Researcher: How does an antibody grip a site where charged and oily side chains sit close together, on helices joined by a short loop? The target is a DUF1127 domain-containing protein from Paracoccaceae.

Its sequence is: MHAAALSGPARSRTTTAANNTNHGLLLRVRAYFAGRRVERRTLEELGMTTNRELADLGLSRYDVPRIAALAGRQAAEKFLSA

The starting antibody Fv, numbered sequentially along each chain, is: VH: QVQLQESGPGLVKPSETLSLTCTVSGFSDSNYADHWVRQAPGKGLEWLGVIWPNGIALYNTPFTSRLTISVDTSKNQFSLKLSSVTAADTAVYYCAREYLGGLIHWGQGTLVTVSS VL: EIVLTQSPDFQSVTPKEKVTITCRASQSIEDLLHWYQQKPDQSPKLLIKHASDRVSGIPSRFSGSGSGTDFTLTINSLEAEDAATYYCQQLFSSPRTFGQGTKLEIK

Folding the sequences together gives this model.
Amino acid sequence: MHAAALSGPARSRTTTAANNTNHGLLLRVRAYFAGRRVERRTLEELGMTTNRELADLGLSRYDVPRIAALAGRQAAEKFLSA
Amino acid sequence: QVQLQESGPGLVKPSETLSLTCTVSGFSDSNYADHWVRQAPGKGLEWLGVIWPNGIALYNTPFTSRLTISVDTSKNQFSLKLSSVTAADTAVYYCAREYLGGLIHWGQGTLVTVSS
Amino acid sequence: EIVLTQSPDFQSVTPKEKVTITCRASQSIEDLLHWYQQKPDQSPKLLIKHASDRVSGIPSRFSGSGSGTDFTLTINSLEAEDAATYYCQQLFSSPRTFGQGTKLEIK
Repeated sequence: MHAAALSGPARSRTTTAANNTNHGLLLRVRAYFAGRRVERRTLEELGMTTNRELADLGLSRYDVPRIAALAGRQAAEKFLSA
Repeated sequence: QVQLQESGPGLVKPSETLSLTCTVSGFSDSNYADHWVRQAPGKGLEWLGVIWPNGIALYNTPFTSRLTISVDTSKNQFSLKLSSVTAADTAVYYCAREYLGGLIHWGQGTLVTVSS
Repeated sequence: EIVLTQSPDFQSVTPKEKVTITCRASQSIEDLLHWYQQKPDQSPKLLIKHASDRVSGIPSRFSGSGSGTDFTLTINSLEAEDAATYYCQQLFSSPRTFGQGTKLEIK
């Protein structure tokens, strides 16, 4: 069992801090929805995961909403910093 | 064999930032979570937080405003920064890797003393 | 936050005797409890996962039981090297709190 939001592809890239790039409104809207998609997927995946399996990942059931939100935000930021 | 080693200054002045790095070697799986745990002299264990390889971290509630855990997977390292330290932050700091549902791999611990 | 209360805080015991340490949770944590051993000047060592699952390499004299709120670590025939402080840790809810510890000494 894996939580995809907690595992990244094996890459040498560090998380990129937003480099203060000006982005168009349309691009920011698309990033928002990309982030919401990841958040929803994470909630679904971890919602099907037992409390023991969550604990084995380092999580609790009560962390799931926060983890999903953080994963969504990470995805939106990644979308913008191509 | 898996080894974890804490490194960083053993003495930090009050109000400054405590900074530690844990270097992991001998581990080849990508499914793990990395933790920081501390132990004040003569006291019990206190969980500080966890970070996953993708950089997402969770922190123990009293530390959410002062604690940052970060990871550099290309160097097999994860780090702790605790700002605005006081004497209450004097402790042995342990890094540990959670794998297969347990904190199986621990560093040896490093004493950090907060003193003027 | 879930509080884990261990009993006793300290126990001086004779070698070869059976030792029982308890850990009580402030609410049900199912079986999501781990036991650790910490010898003086050493890092903690995981003994038991999920209340009763002994980790590979841990001597069979160590066993764990319990679920819900009441948990027990048993050492059936205490040996000198078992002198240490023992901690329970719950994994049901963040923060992953530890009990206050039980120190065992050998007479």

Modeller: Every structure and outcome here is computed, and none is measured. Initially, heavy-chain Trp52, Ile56 and Leu58 cover the target's hydrophobic patch around Leu59, Ile67 and Leu70, while the light chain meets its polar Asn51, Arg52, Asp56 and Asp63. Each variant is compared with the reference, the best design so far.

Researcher: Is binding preserved, improved or reduced with glutamate in place of light-chain Asp31 and lysine in place of light-chain Arg96?

Modeller: Preserved, in the prediction. Glutamate keeps the salt bridge to target Arg52. Lysine donates a backbone hydrogen bond to target Gly58, where arginine bonds to Ala55. Heavy-chain Asn31 loses its bond to target His2 without evident cost.

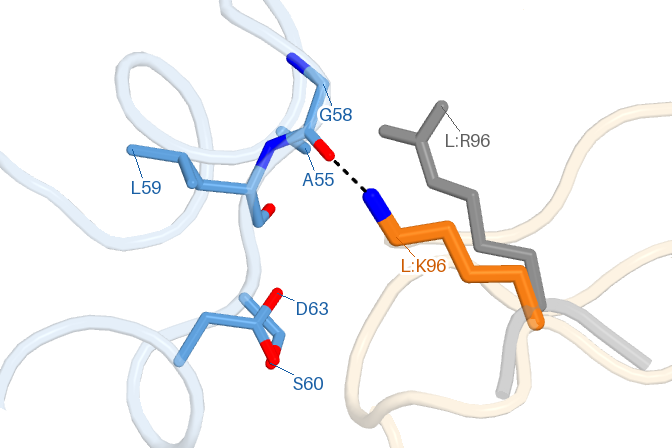
Lysine (orange) in place of light-chain Arg96 (gray), with target Ala55, Gly58 and Asp63 (blue). These views use one predicted model apiece and draw its polar contacts as dashes; some don't hold up in repeat predictions, and the text doesn't count them.

Researcher: Up, down or flat with leucine in place of light-chain Arg54 and tyrosine in place of light-chain Phe92?

Modeller: Predicted binding is flat. Neither residue at 54 holds a target contact. Tyrosine rests against target Tyr62 as phenylalanine does and adds a hydrogen bond, which may only repay the cost of displacing water.

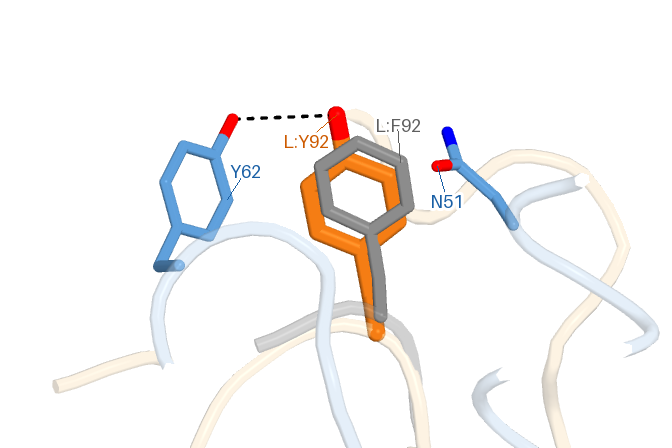
Tyrosine in place of light-chain Phe92, with target Asn51 and Tyr62.

Researcher: Does complementarity improve with glutamine in place of heavy-chain Asn31 and tyrosine in place of light-chain Arg96?

Modeller: No, modelled binding worsens. The original residues hydrogen-bond to target His2 and the Ala55 backbone, respectively. The variant cannot be placed reliably, so its contacts offer no explanation.

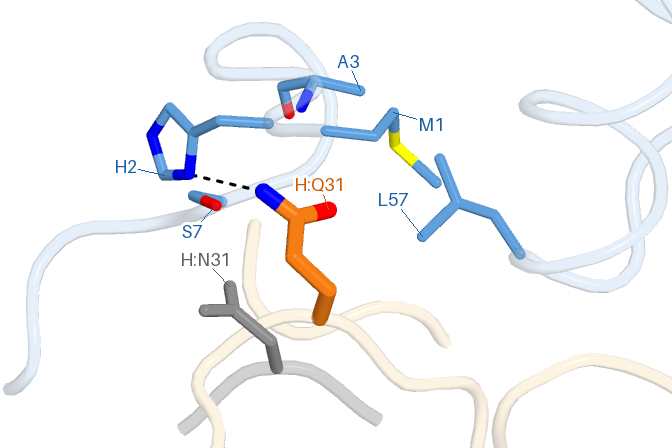
Glutamine in place of heavy-chain Asn31, with target His2 and Leu57.

Researcher: Is it bad news to put tyrosine in place of heavy-chain Ile56 and serine in place of light-chain Arg96?

Modeller: Yes, predicted binding is far weaker, and the pose is uncertain. Tyrosine might crowd target Leu70 and Ala71, where isoleucine fits, and serine might fall short of the backbone that arginine reaches.

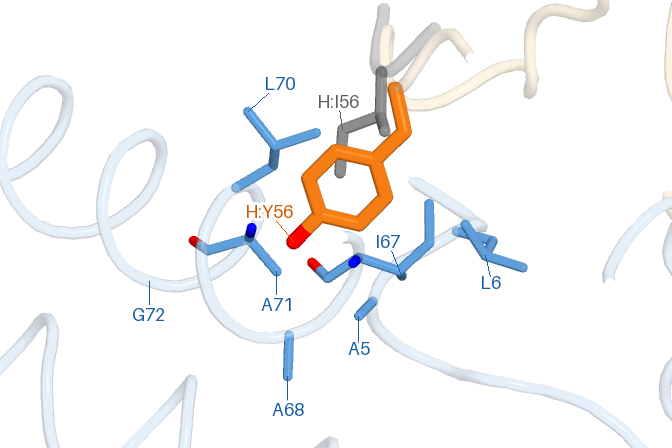
Tyrosine in place of heavy-chain Ile56, overlaid on the earlier pose, with target Leu70 and Ala71.

Researcher: What's the verdict on glycine in place of heavy-chain Asn54 and aspartate in place of light-chain Glu30?

Modeller: Neutral, with computed binding about unchanged. Glycine gives up asparagine's bond to target Ala5, but its backbone bonds to Leu6 and still to Gln74. The shorter aspartate loses the bond to target Asn51. New packing between heavy-chain Ile56 and target Ala5 may compensate.

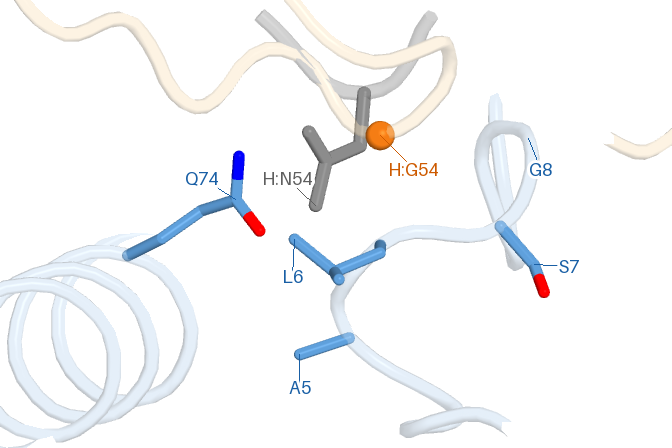
Glycine in place of heavy-chain Asn54, with target Ala5, Leu6 and Gln74.

Researcher: Should isoleucine in place of both heavy-chain Asn54 and light-chain Leu32 go into affinity maturation?

Modeller: No, the pair is predicted to undermine binding. Position 54 loses target Ala5 and Leu6, position 32 loses target Arg52, and light-chain Arg96 switches bonding partners. Isoleucine branches close to the backbone and may fit less well, but neither substitution is isolated.

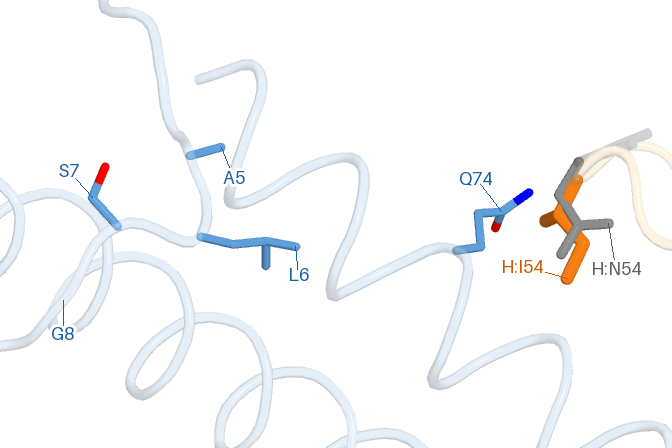
Isoleucine in place of heavy-chain Asn54, with target Ala5, Leu6 and Gln74.

Researcher: Is binding preserved, improved or reduced with asparagine in place of heavy-chain Pro53 and arginine in place of light-chain Ser94?

Modeller: Preserved, as modelled. Position 53 loses only a glancing contact with target Leu6. Serine's hydrogen bond to target Asp63 becomes a salt bridge, so either polar partner seems acceptable.

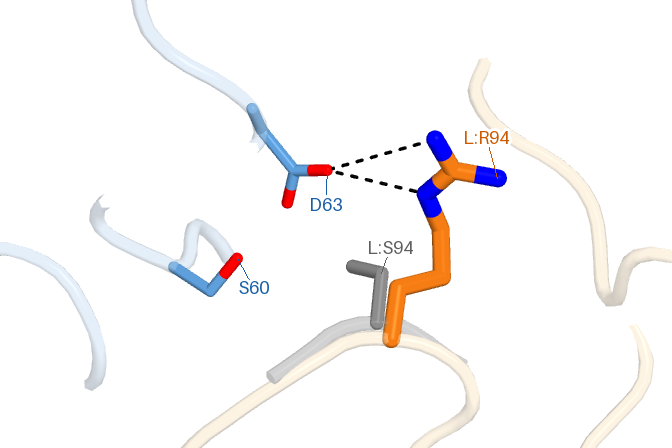
Arginine in place of light-chain Ser94, with target Ser60 and Asp63.

Researcher: Up, down or flat with serine in place of heavy-chain Pro53 and leucine in place of heavy-chain Ala57?

Modeller: Sharply down in the prediction, with no dependable pose. The original residues only graze target Leu6 and Leu70, so contacts don't explain it. The loop carrying heavy-chain Trp52 and Ile56 may be disturbed.

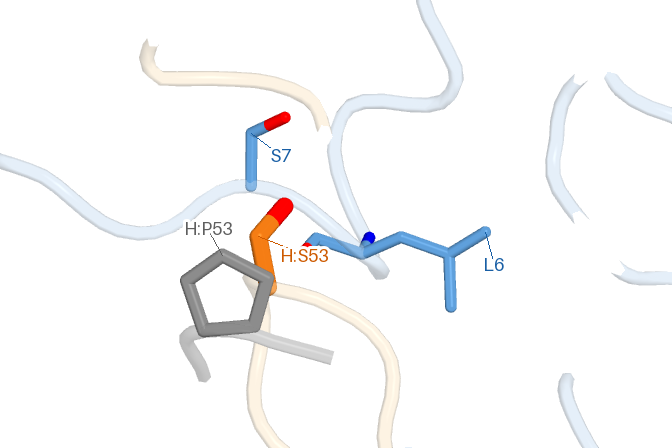
Serine in place of heavy-chain Pro53, overlaid on the earlier pose, with target Leu6 and Ser7.

Researcher: Does the fit improve with isoleucine in place of heavy-chain Leu58 and glycine in place of light-chain Arg96?

Modeller: No, expected binding worsens greatly. Leucine lies against target Asp63, Arg66 and Ile67, and different branching could spoil that fit. Glycine removes the side chain that reaches target Ala55. With the new pose unresolved, both explanations are tentative.

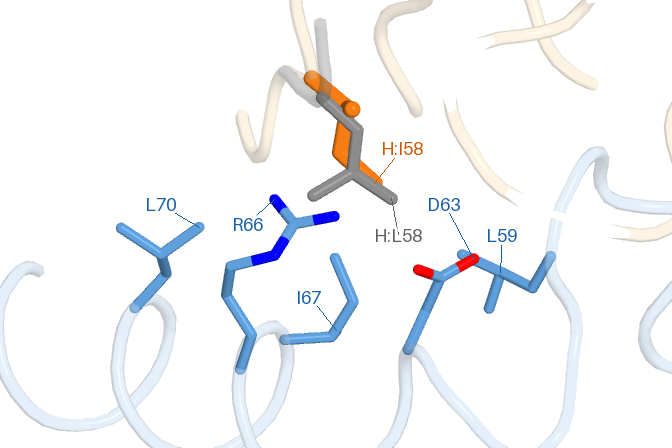
Isoleucine in place of heavy-chain Leu58, with target Asp63, Arg66 and Ile67.

Researcher: Is arginine in place of both heavy-chain Asn54 and light-chain Ser94 bad news?

Modeller: Yes, computed binding weakens, and no trustworthy pose emerges. Arginine at 94 is tolerated in an earlier pairing, so suspicion falls on 54, where a long, charged side chain may not suit target Ala5 and Leu6.

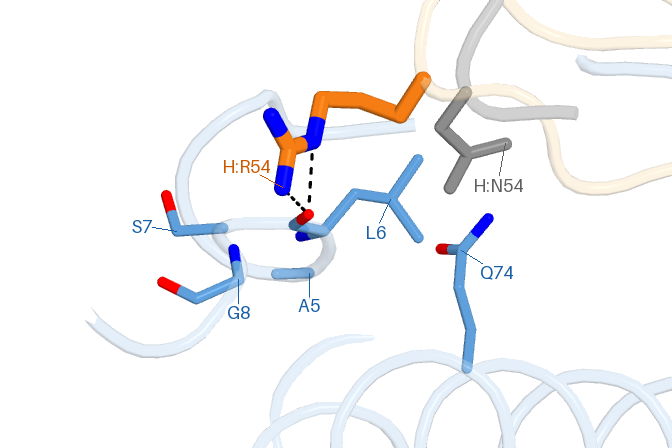
Arginine in place of heavy-chain Asn54, with target Ala5, Leu6 and Gln74.

Researcher: What's the verdict on serine in place of heavy-chain Trp52 and isoleucine in place of heavy-chain Asn54?

Modeller: Neutral for predicted binding. Tryptophan touches target Leu6, Gly58, Leu59 and Ile67 and bonds to the Leu57 backbone. Serine keeps only Leu59, and isoleucine loses asparagine's hydrogen bonds. However, the pose shifts, bringing heavy-chain Pro53 and Ile56 against target Leu57 and Ile67, which may offset the losses.

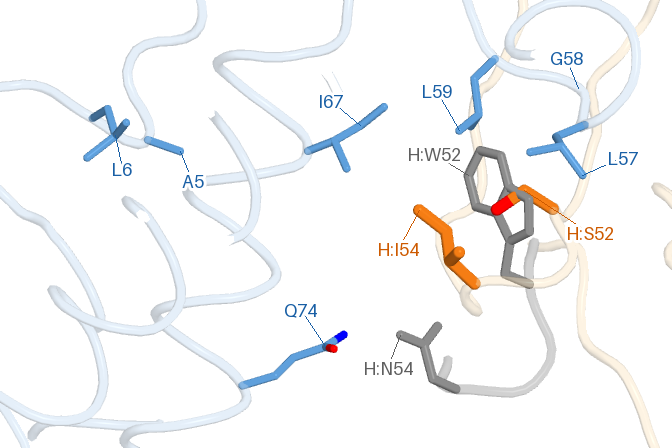
Serine and isoleucine in place of heavy-chain Trp52 and Asn54, with target Leu6, Leu59 and Ile67.

Researcher: Should glutamine in place of heavy-chain Glu98 and lysine in place of heavy-chain Leu100 go into affinity maturation?

Modeller: Yes, they are predicted to boost binding, and this variant replaces the starting design as the reference. Glutamate scarcely engages the target, whereas glutamine hydrogen-bonds to the backbone of its Ala55 and Asp56. The amide supplies a donor and removes a negative charge near Asp56, plausibly explaining the gain. Position 100 has no stable contact before or after, though lysine may contribute.

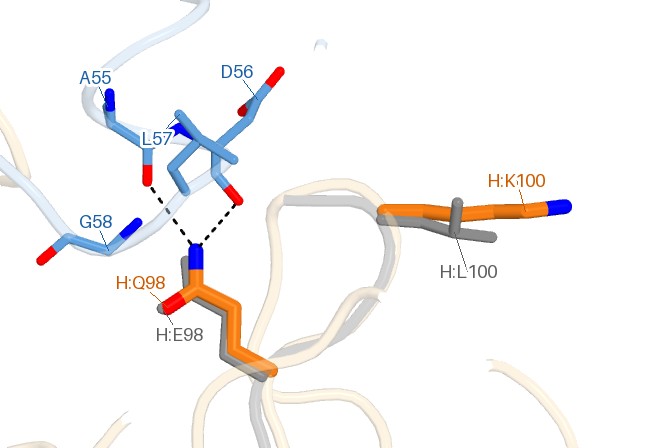
Glutamine and lysine in place of heavy-chain Glu98 and Leu100, with target Ala55 and Asp56.

Researcher: Is binding preserved, improved or reduced with valine in place of light-chain Leu91 and glutamine in place of light-chain Arg96?

Modeller: Preserved in the model, so the reference stays. Valine settles against target Ala55, which leucine only brushes, while glutamine loses arginine's bond to that residue. The effects may cancel.

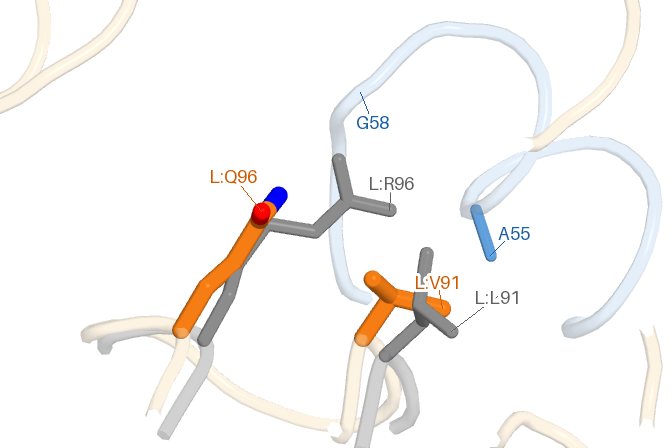
Valine and glutamine in place of light-chain Leu91 and Arg96, with target Ala55 and Gly58.

Researcher: Up, down or flat with proline in place of heavy-chain Asp29 and valine in place of light-chain Leu91?

Modeller: Predicted binding is up, and both enter the reference. Valine again meets target Ala55, now with light-chain Arg96 retained, although light-chain Leu32 and Phe92 lose their packing against target Ala55 and Tyr62. Neither residue at 29 holds a contact, but proline might stiffen its loop, so the credit cannot be divided.

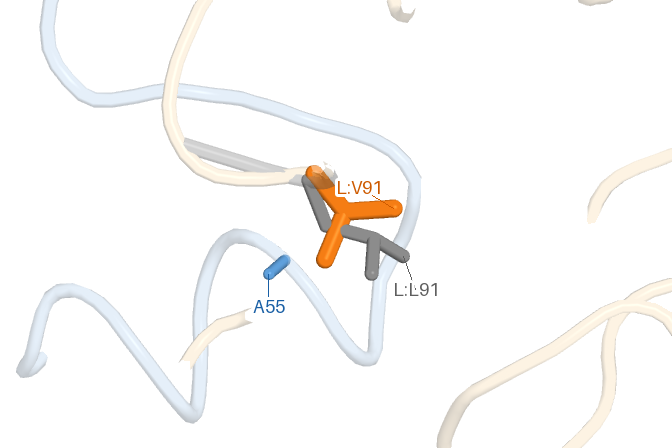
Valine in place of light-chain Leu91, with target Ala55.

Researcher: Does complementarity improve with alanine in place of light-chain Leu32 and histidine in place of light-chain Ser94?

Modeller: No, modelled binding worsens. Alanine loses leucine's packing against target Asn51 and Arg52, and histidine loses the hydrogen bonds to target Ser60 and Asp63. Contacts gained by light-chain Phe92 apparently cannot make up the difference.

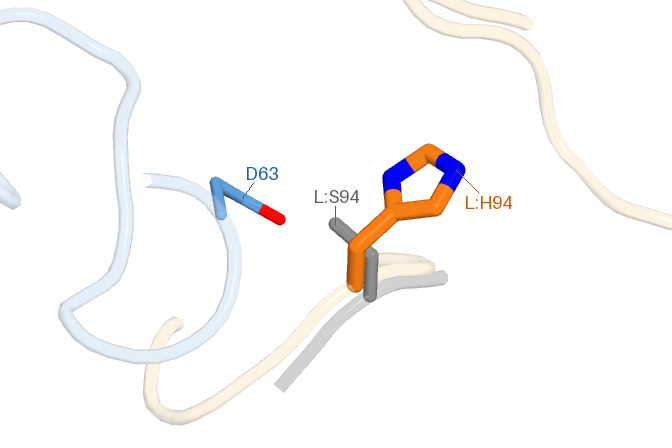
Histidine in place of light-chain Ser94, the old binder overlaid on the new pose, with target Asp63.

Researcher: Is it bad news to put glutamate in place of light-chain Val55 and glycine in place of light-chain Phe92?

Modeller: No, it's good news for predicted binding, and both join the reference. Position 55 makes no lasting contact either way, and both residues at 92 merely skim the target. Heavy-chain Gly101 gains a backbone hydrogen bond to target Asp56. Removing the ring may let the interface settle, but direct contacts don't explain the gain.

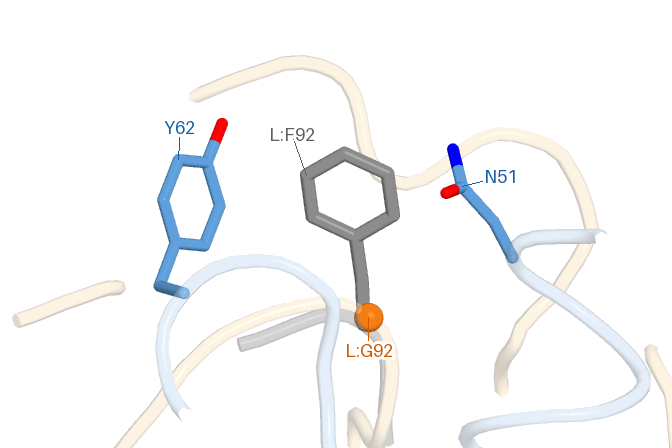
Glycine in place of light-chain Phe92, with target Asn51 and Tyr62.

Researcher: What's the verdict on asparagine in place of heavy-chain Gln98 and phenylalanine in place of light-chain Gly92?

Modeller: Unfavourable, with much weaker computed binding. Asparagine, one carbon shorter, keeps the bond to the target's Asp56 backbone but loses Ala55. The restored ring makes only marginal contacts. Both lost reach and added bulk could matter.

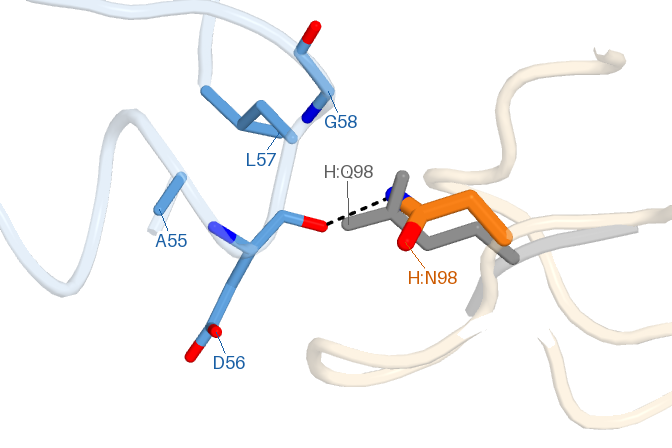
Asparagine in place of heavy-chain Gln98, the old binder overlaid on the new pose, with target Ala55 and Asp56.

Researcher: Should tyrosine in place of heavy-chain Asn54 and asparagine in place of heavy-chain Lys100 go into affinity maturation?

Modeller: No, they are expected to weaken binding. Tyrosine keeps the backbone bond to target Gln74 and adds packing against Leu6 and Ser7, yet heavy-chain Gly101 loses its bond to target Asp56. Both residues at 100 only graze Asp56, but losing lysine's positive charge nearby may hurt.

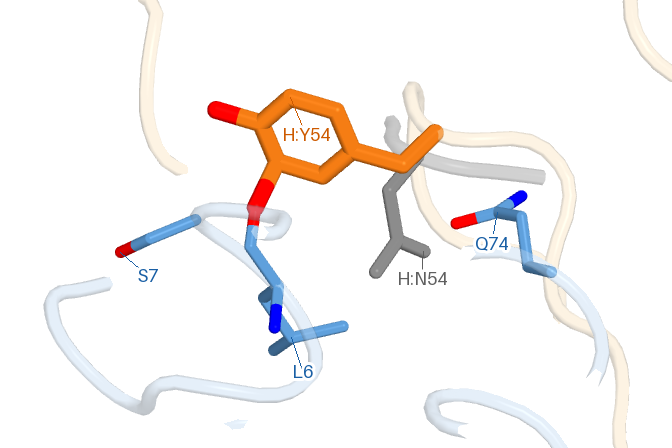
Tyrosine in place of heavy-chain Asn54, with target Leu6, Ser7 and Gln74.

Researcher: Which design is best overall?

Modeller: The one carrying heavy-chain Pro29, Gln98 and Lys100 with light-chain Glu55, Val91 and Gly92. It is predicted to bind far better than the start, with a confidently modelled interface.

Its sequence is: VH: QVQLQESGPGLVKPSETLSLTCTVSGFSPSNYADHWVRQAPGKGLEWLGVIWPNGIALYNTPFTSRLTISVDTSKNQFSLKLSSVTAADTAVYYCARQYKGGLIHWGQGTLVTVSS VL: EIVLTQSPDFQSVTPKEKVTITCRASQSIEDLLHWYQQKPDQSPKLLIKHASDRESGIPSRFSGSGSGTDFTLTINSLEAEDAATYYCQQVGSSPRTFGQGTKLEIK

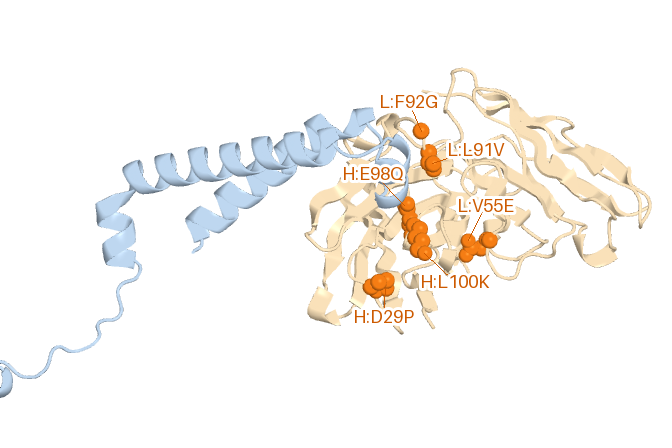
The final complex, target pale blue and binder pale orange, with side chains that differ from the start as orange spheres.

Researcher: What does this target want from a binder?

Modeller: The predictions favour hydrogen-bond donors that reach the target backbone at Ala55 and Asp56, supplied by heavy-chain Gln98 and light-chain Arg96. They also favour compact light-chain residues, valine at 91 and glycine at 92, although paired substitutions leave individual contributions uncertain.

Heavy-chain Trp52, Ile56 and Leu58 supply hydrophobic cover for target Leu59, Ile67 and Leu70, though a shifted pose manages without the tryptophan. In the light chain, an acid at 31, leucine at 32 and histidine at 50 surround target Arg52, while serine or arginine at 94 suits target Asp63.

In the light chain, the predictions discourage isoleucine or alanine at 32 and tyrosine, serine or glycine at 96, where lysine and glutamine appear tolerable. In the heavy chain, they discourage an acid or a shorter amide at 98, serine at 53 together with leucine at 57, and larger residues at 54, which appear only in neutral or worse variants. Overall, they favour well-placed donors over added bulk.